# Designing a nanobody against an archaeal antibiotic biosynthesis monooxygenase

Target, an archaeal antibiotic biosynthesis monooxygenase: MTITLIATMSIREGMMEDAKKALKEGVPKVLANEPGLLEYSPHTVGGKGNENLIIFYEIYKDQEAQKIHGENQRKFDFMHTFGRYVDRNVPVDFKFCSKIL

Starting nanobody, numbered sequentially along its chain: QVQLQESGGGLVQAGDSLRLSCAASGRTFSINFMGWFRQAPGKEREFVAASNPGTQITDSVKGRFTISRNNAKNTVYLQMNSLKPEDTAVYYCVAILVDWDDEDDGFFAEVYWGQGTQVTVSS

Here is the predicted structure of the unmutated complex.
């Protein structure tokens, strides 16, 4: 049973390009190391007022894959510095999703 | 590590009420999300309700279930009123913590699931 999670975070004003660079370098390393992580893709959000948002679309093979991802986060260099780009005053929004089909 | 302990499940009759509790314990909390899922026999686990800081609740239980949270105790509650046989399921607590490492600007999101508590609603 897969687990689908959408996480929406706000990036500090002026930091979006640095955040995108960090993700471009870091995300492929996570995917290469976690075969149970079926989808792990950051997205920018179109539209007025969304200029500082990044949405992660995440699909885990099962609950064990999600646990492994949580345990592995500290292995990846970009996870140790990425917080500098994130606006801590805006809570990360988390949504668990279910497929309709 | 964080442990989630659900309580409050049981066998009730249609129309009855139950209150589920989920207490988080273990290391430090910056809890972004506490919520409930349920899994009926032979079905996929489905979202029920969450607190983060606003509330989210699935349409099928809207008006009957209410979520609330005591942040001082790291505990989330699910008040289930007007229970129906289709509410029969194992109810799972889930928490998401965002762990900030201020020394190195680390940003980590960790998801924890409880063991589940059975709710059975007889007709």
């Amino acid at each position: 049973m897969t687990i689908t999670l959408i996480a929406t975070m706000s990036i500090r004003e002026g930091m979006m390009e640095d955040a995108k660079k960090a993700l471009k370098e870091g995300v492929p390393k996570v995917l290469a190391n976690e075969p149970g992580l079926l989808e792990y893709s950051p997205h920018t959000v179109g539209g007025k007022g969304n200029e500082n948002l990044i949405i992660f679309y995440e699909i885990y093979k099962d609950q064990e894959a999600q646990k492994i991802h949580g345990e592995n986060q500290r292995k990846f260099d970009f996870m140790h510095t990425f917080g500098r780009y994130v606006d801590r005053n805006v809570p990360v929004d988390f949504k668990f999703c279910s497929k309709i089909l | 590590q964080v442990q989630l302990q659900e309580s409050g499940g049981g066998l009730v009759q249609a129309g009855d009420s139950l209150r589920l509790s989920c207490a988080a314990s273990g290391r430090t909390f910056s809890i972004n999300f506490m919520g409930w899922f349920r899994q009926a026999p032979g079905k996929e686990r489905e979202f029920v309700a969450a607190s983060n800081p606003g509330t989210q609740i699935t349409d099928s239980v809207k008006g009957r279930f209410t979520i609330s949270r005591n942040n001082a105790k790291n505990t989330v509650y699910l008040q289930m009123n007007s229970l129906k046989p289709e509410d029969t399921a194992v109810y799972y607590c889930v928490a998401i913590l965002v762990d900030w490492d201020d020394e190195d600007d680390g940003f980590f999101a960790e998801v924890y699931w409880g063991q589940g508590t059975q709710v059975t609603v007889s007709s």

All structures and changes in binding described here are computed predictions, not measurements.

## CDR3 and the target's arginines

The binder change p.Val98Leu/p.Trp100Arg/p.Asp105Phe is predicted to leave binding about unchanged. Leu98 keeps valine's contacts with target Val92 and Phe94. Arg100 brings a like charge near target Arg88, and Phe105 gives up a salt bridge to target Arg84 while still lying against it. New contacts elsewhere may offset these costs. The starting sequence remains the running best.

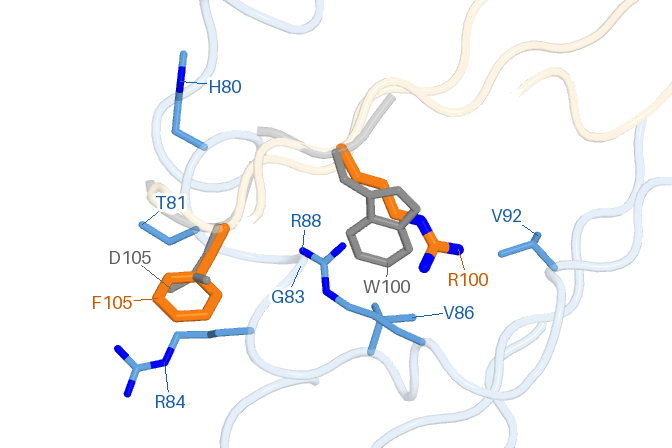
Changes p.Asp105Phe and p.Trp100Arg near target Arg84, Val86 and Arg88, with old side chains gray, new ones orange and target residues blue. These views use one predicted model apiece and draw its polar contacts as dashes; the text counts only contacts that most of the models share.

Carrying p.Arg27Glu/p.Asp99Asn/p.Asp102Glu, the modelled complex appears about as stable as the running best. Replacing CDR1 Arg27 removes a like charge near target Arg74, but positions 99 and 102 lose their salt bridges to target Arg74 and Arg88. The effects may cancel, or each may be small. The changes are dropped.

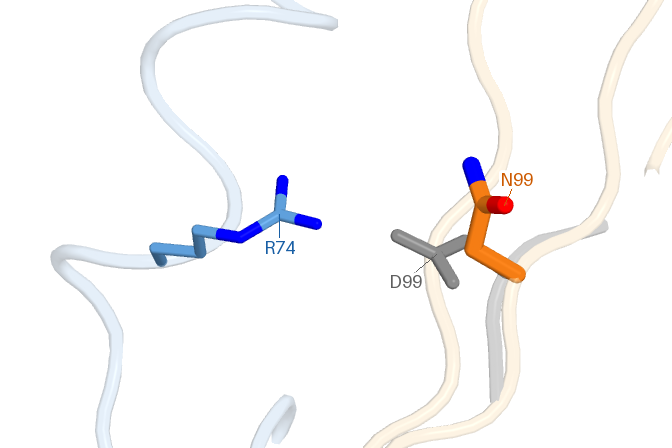
Change p.Asp99Asn beside target Arg74.

Once p.Asn52Gln/p.Trp100Tyr/p.Val111Ile is in the sequence, predicted affinity is higher. In CDR2, Asn52 only grazes the target, whereas the longer Gln52 hydrogen-bonds to target Asp93 and the backbone of Phe94. Tyr100 keeps an aromatic ring against target Val86 and Arg88, and Ile111 adds a backbone hydrogen bond to target Gln66. Glutamine's reach is a plausible source of the gain, though it is not tested alone. This design becomes the running best.

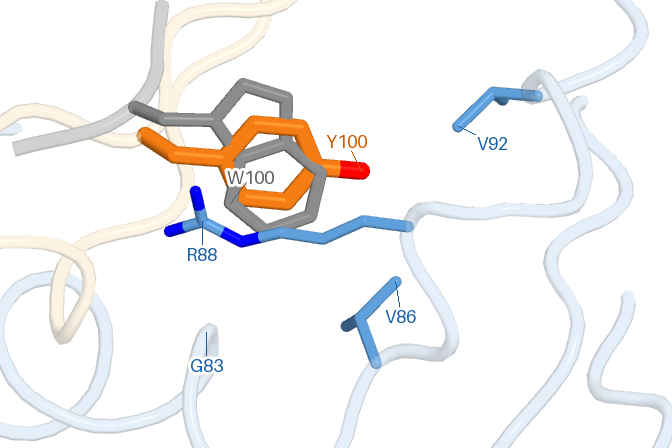
Change p.Trp100Tyr beside target Val86 and Arg88.

## The target's Phe94 and Phe96 surface

For predicted binding, p.Ile96Gln/p.Asp102Asn/p.Asp104Pro is strongly detrimental. Binder Ile96 rests against target Phe94 and Phe96; glutamine keeps only Phe94, and CDR1 also loses its contacts with that ring. Pro104 forfeits a salt bridge and a backbone hydrogen bond to target Arg88, although Asn102 now bonds to it. A polar amide probably suits the aromatic surface poorly, but the losses at 104 may contribute. The running best stands.

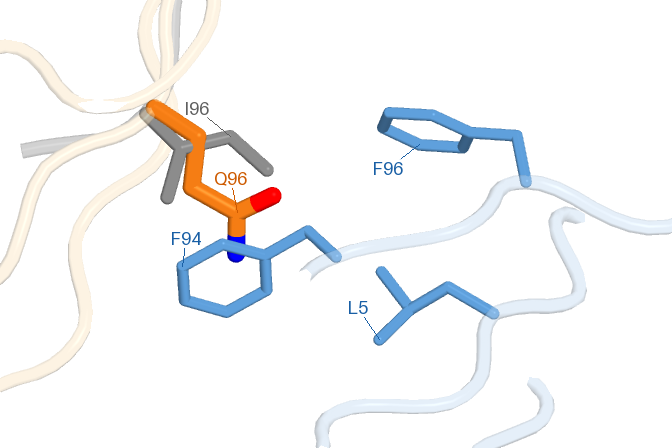
Change p.Ile96Gln beside target Leu5, Phe94 and Phe96.

The change p.Phe33Leu/p.Pro53Arg/p.Glu110Asp is predicted to strengthen binding. The shorter Asp110 retains the salt bridge to target Arg74 and adds a hydrogen bond to Gln73. Leu33 keeps target Phe94 but leaves Phe96, which framework Phe47 now touches. Arg53 makes no lasting contact, yet neighbouring Gln52 gains a bond to the backbone of target Val92. The benefit may be spread over these adjustments, and all three changes are carried forward.

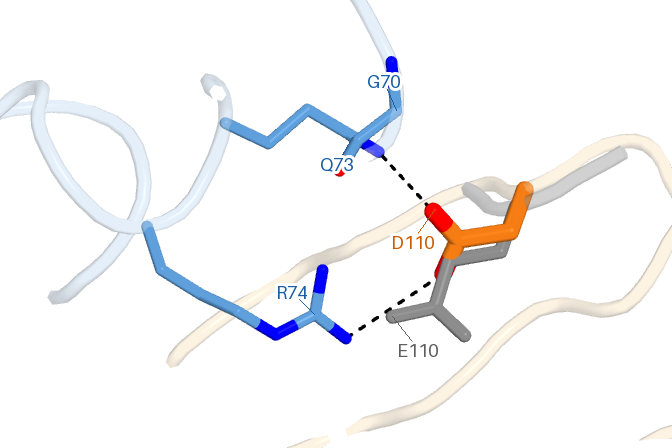
Change p.Glu110Asp beside target Gln73 and Arg74.

## CDR3 along the target's helices

Carrying p.Val98Ile/p.Gly106Phe/p.Phe107Asp, the modelled complex appears less stable than the running best. Phe107 normally sits among target Met9, Phe82, Val86 and Val92, a nonpolar pocket ill suited to aspartate. Phe106 takes over much of that space and Ile98 adds contact with target Val92, but backbone hydrogen bonds to target Met79, His80 and Gly83 disappear. Refilling the pocket apparently does not compensate, and the design is set aside.

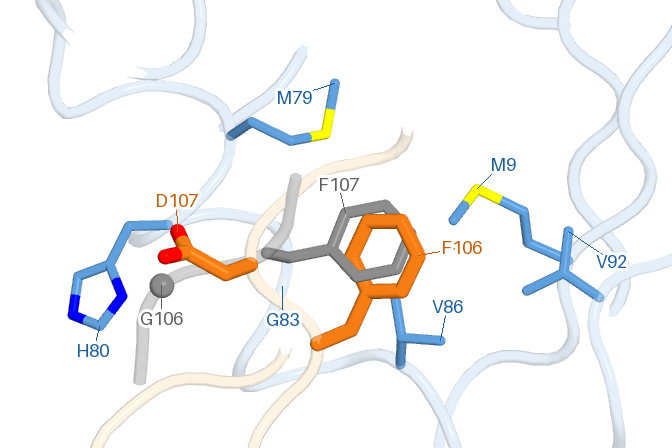
Changes p.Gly106Phe and p.Phe107Asp near target Met9, Met79, His80 and Val86, with the old binder overlaid on the new pose.

Once p.Asp99Ser/p.Phe107Tyr/p.Ile111Glu is in the sequence, predicted affinity is lower. Tyr107 keeps the backbone bond to target Met79 but loses Phe82 and Val86, perhaps because its hydroxyl is unwelcome in the pocket. Binder Asp105 also loses its salt bridge to target Arg84. Position 99 has little contact to lose, and Glu111 still engages target Gln66. None of these changes is kept.

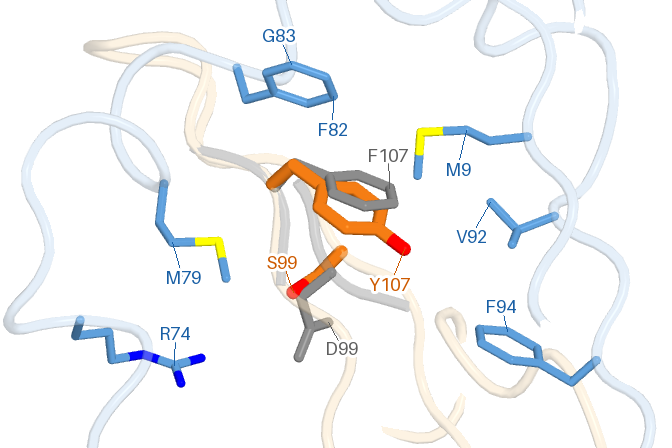
Changes p.Phe107Tyr and p.Asp99Ser with target Met9, Arg74, Met79 and Phe82.

For predicted binding, p.Gln52Tyr/p.Asp104Leu/p.Asp110Pro is detrimental. Tyr52 touches target Pro91 but does not reproduce glutamine's hydrogen bonds to the backbone of target Val92 and Phe94. Pro110 loses the polar links to target Gln73 and Arg74, while position 104 stays peripheral. Either set of lost bonds could contribute, and the running best is retained.

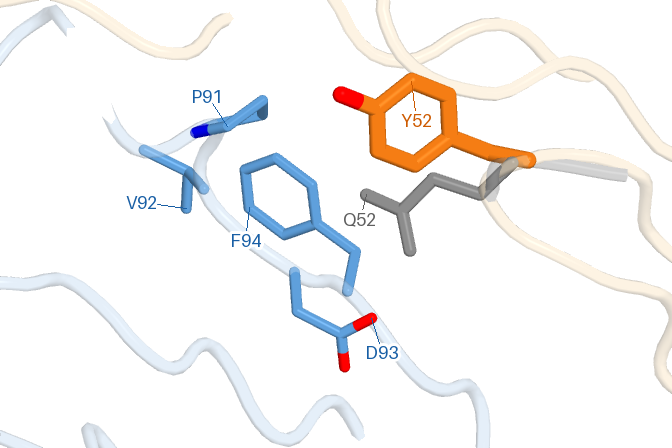
Change p.Gln52Tyr beside target Pro91, Val92, Asp93 and Phe94.

The change p.Gly106Ser/p.Asp110Ser is expected to leave binding about unchanged. The small Ser106 preserves glycine's backbone bond to target His80. Ser110 keeps the hydrogen bond to target Gln73 without the salt bridge to Arg74, which suggests that this bridge is dispensable. Neither change is adopted.

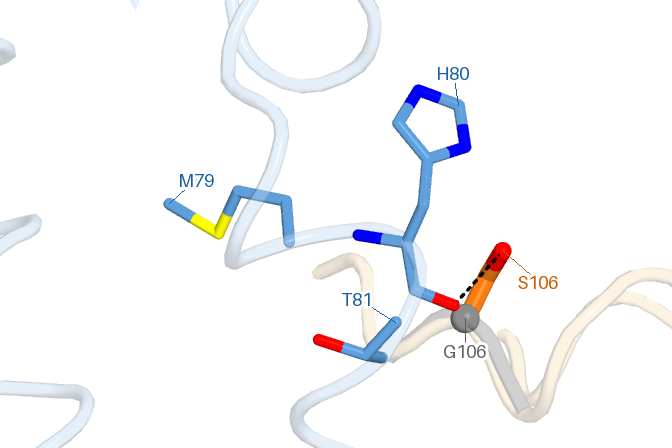
Change p.Gly106Ser beside target Met79, His80 and Thr81.

Carrying p.Tyr100Glu/p.Asp104Leu/p.Asp105Thr, the modelled complex appears far less stable than the running best. Glu100 loses tyrosine's contacts with target Val86 and Arg88, despite a charge complementary to the arginine. Thr105 loses both the salt bridge to target Arg84 and the backbone bond to Gly83. Leu104 gains a backbone bond to target Arg88, but the loop seems to have lost its seating. The design is discarded.

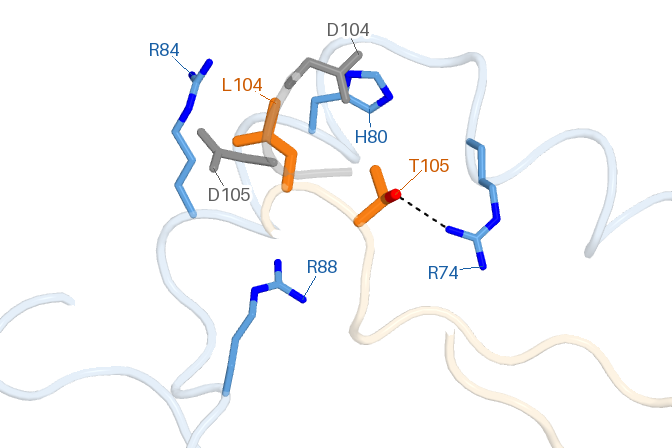
Changes p.Asp105Thr and p.Asp104Leu near target His80, Arg84 and Arg88, with the old binder overlaid on the new pose.

Once p.Phe29Pro/p.Phe107Ile is in the sequence, predicted affinity is essentially unchanged. CDR1 position 29 has no lasting target contact in either form. Ile107 leaves target Met9 and Val92 but keeps Phe82, Val86 and the backbone bond to Met79, so the pocket apparently does not require an aromatic ring. The running best stays.

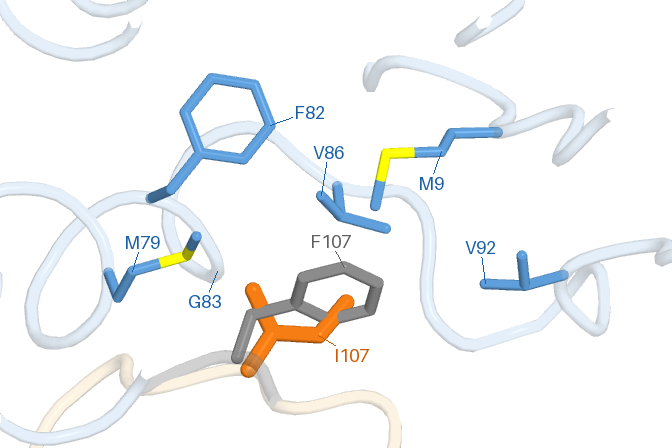
Change p.Phe107Ile among target Met9, Met79, Phe82 and Val86.

For predicted binding, p.Asp105Glu/p.Phe107Leu/p.Asp110Met is roughly neutral. Glu105 preserves the links to target Gly83 and Arg84 and adds a backbone bond to Phe82. Leu107 retains only its backbone bond to target Met79. Met110 loses its polar contacts, while binder Asp99 resumes its salt bridge to target Arg74. The intact backbone bonds may explain this tolerance. The changes are not kept.

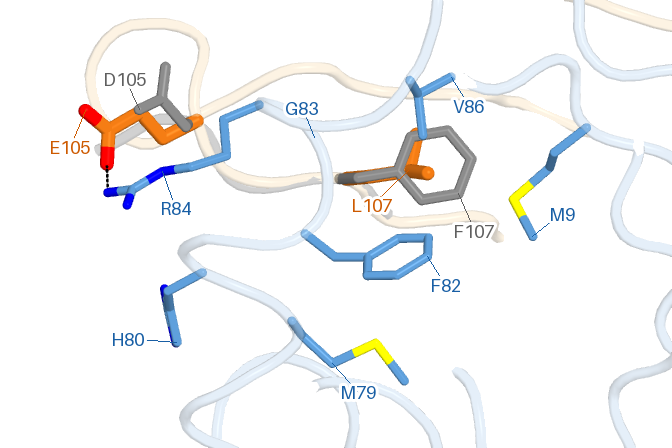
Changes p.Asp105Glu and p.Phe107Leu near target Met79, Phe82, Gly83 and Arg84.

The change p.Ile96Asn/p.Gly106Ile is predicted to weaken binding greatly. Like glutamine before it, binder Asn96 loses target Phe96. Ile106 loses the backbone bond to target His80, and its neighbour Asp105 loses the bond to Gly83. Bulk at 106 and polarity at 96 are both plausible causes, and the design is dropped.

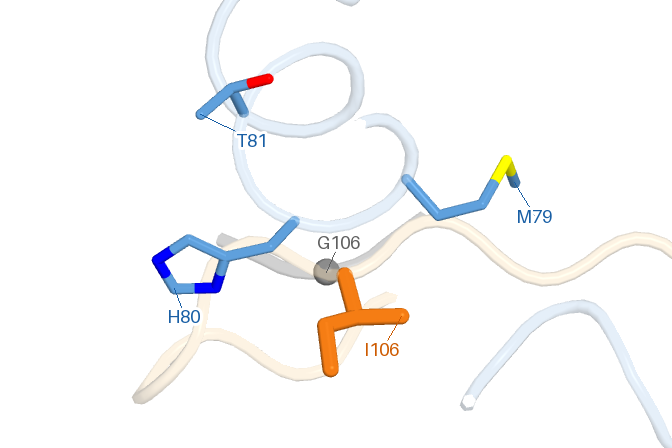
Change p.Gly106Ile beside target Met79, His80 and Thr81.

## CDR1 and the flanks of CDR3

Carrying p.Leu33Gly/p.Phe108Trp, the modelled complex appears far less stable than the running best. Gly33 has no side chain to cover target Phe94. Trp108 touches the same target residues as phenylalanine (Gln73, Arg74, Met79 and His80), but binder Ile111 and Trp113 lose hydrogen bonds to target Gln66. A gap at 33 or crowding at 108 could be responsible. The running best is retained.

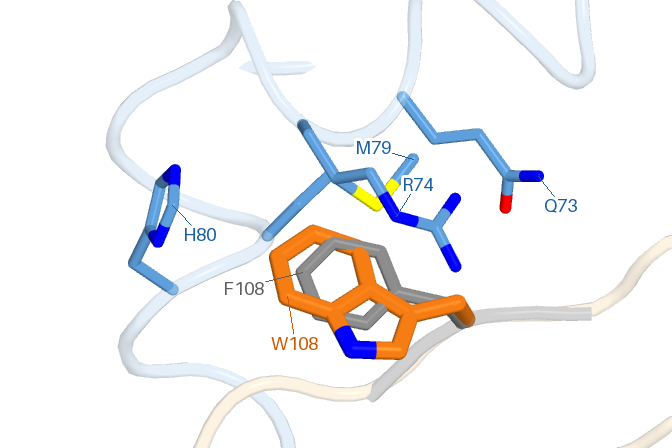
Change p.Phe108Trp among target Gln73, Arg74, Met79 and His80.

Once p.Ile31Leu/p.Ala109Pro is in the sequence, predicted affinity is higher. Pro109 keeps alanine's backbone bond to target Gln73 and adds contact with Phe94; its ring may also stiffen the loop. Position 31 makes no lasting contact either way, although an indirect effect is possible, and nearby Leu33 now reaches target Phe96. This design becomes the running best.

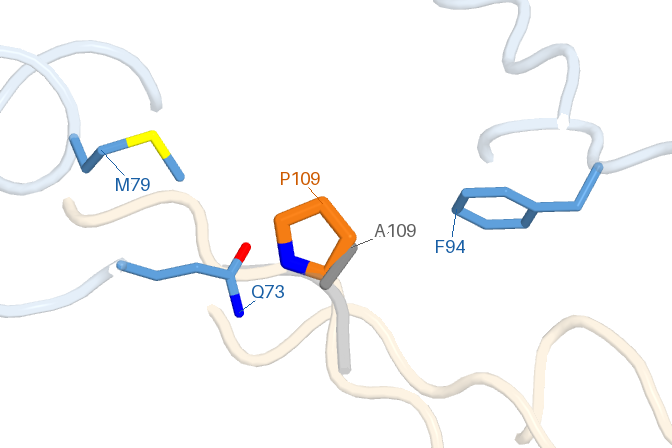
Change p.Ala109Pro beside target Gln73, Met79 and Phe94.

For predicted binding, p.Asp99Asn/p.Tyr100Ser/p.Asp104Glu is strongly detrimental. Ser100 is too small to cover target Val86 and Arg88, and Asn99 loses the salt bridge to target Arg74. Glu104 and Gly106 form backbone bonds to target Arg88, but Gly106 releases His80. Because Asn99 appears in an earlier neutral design, the lost ring at 100 is the likelier cause, though Glu104 may contribute. The changes are discarded.

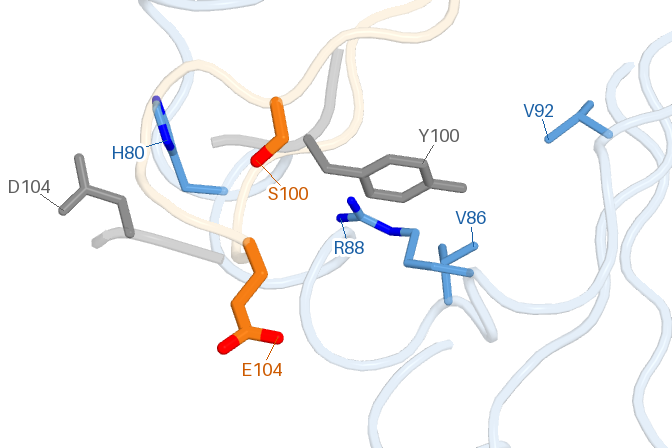
Changes p.Tyr100Ser and p.Asp104Glu near target His80, Val86 and Arg88.

## What the target asks of a binder

The best design overall carries p.Ile31Leu/p.Phe33Leu/p.Asn52Gln/p.Pro53Arg/p.Trp100Tyr/p.Ala109Pro/p.Glu110Asp/p.Val111Ile. Its interface is modelled with confidence, and its predicted binding is far better than that of the starting nanobody.

Final sequence: QVQLQESGGGLVQAGDSLRLSCAASGRTFSLNLMGWFRQAPGKEREFVAASQRGTQITDSVKGRFTISRNNAKNTVYLQMNSLKPEDTAVYYCVAILVDYDDEDDGFFPDIYWGQGTQVTVSS

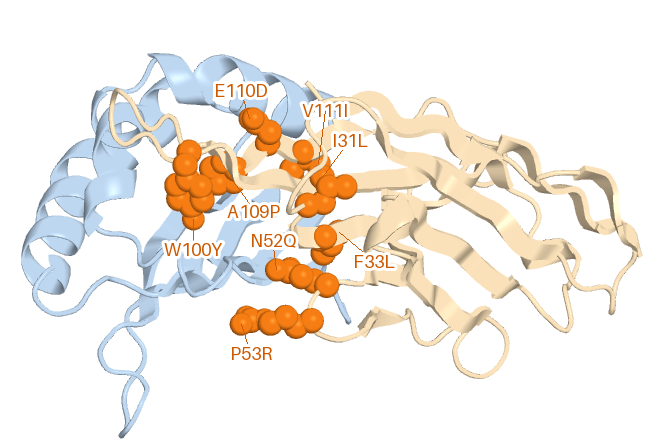
The final complex, with the target pale blue, the binder pale orange and side chains that differ from the start as orange spheres.

Every design combines changes, so preferences at single positions are inferences. The predictions favor nonpolar cover for target Phe94 and Phe96, supplied by binder Leu33, Ile96 and Pro109, with Gln52 hydrogen-bonding to the target's strand backbone.

They also favor a CDR3 whose backbone stays bonded to target Met79, His80 and Gly83. That fits with glycine or serine at binder position 106 and a nonpolar residue at 107, flanked by Phe108. Binder position 100 appears to need a large side chain against target Arg88, with tyrosine in the best design. Binder Asp105 and Asp110 complement target Arg84 and Arg74, although individual salt bridges seem replaceable.

The predictions argue against amides at binder position 96, serine or glutamate at 100, bulk at 106, and aspartate or tyrosine at 107. Gly33, Tyr52, Thr105, Trp108, Pro110 and replacements of Asp104 also warrant caution, since they appear only in designs predicted to bind more weakly.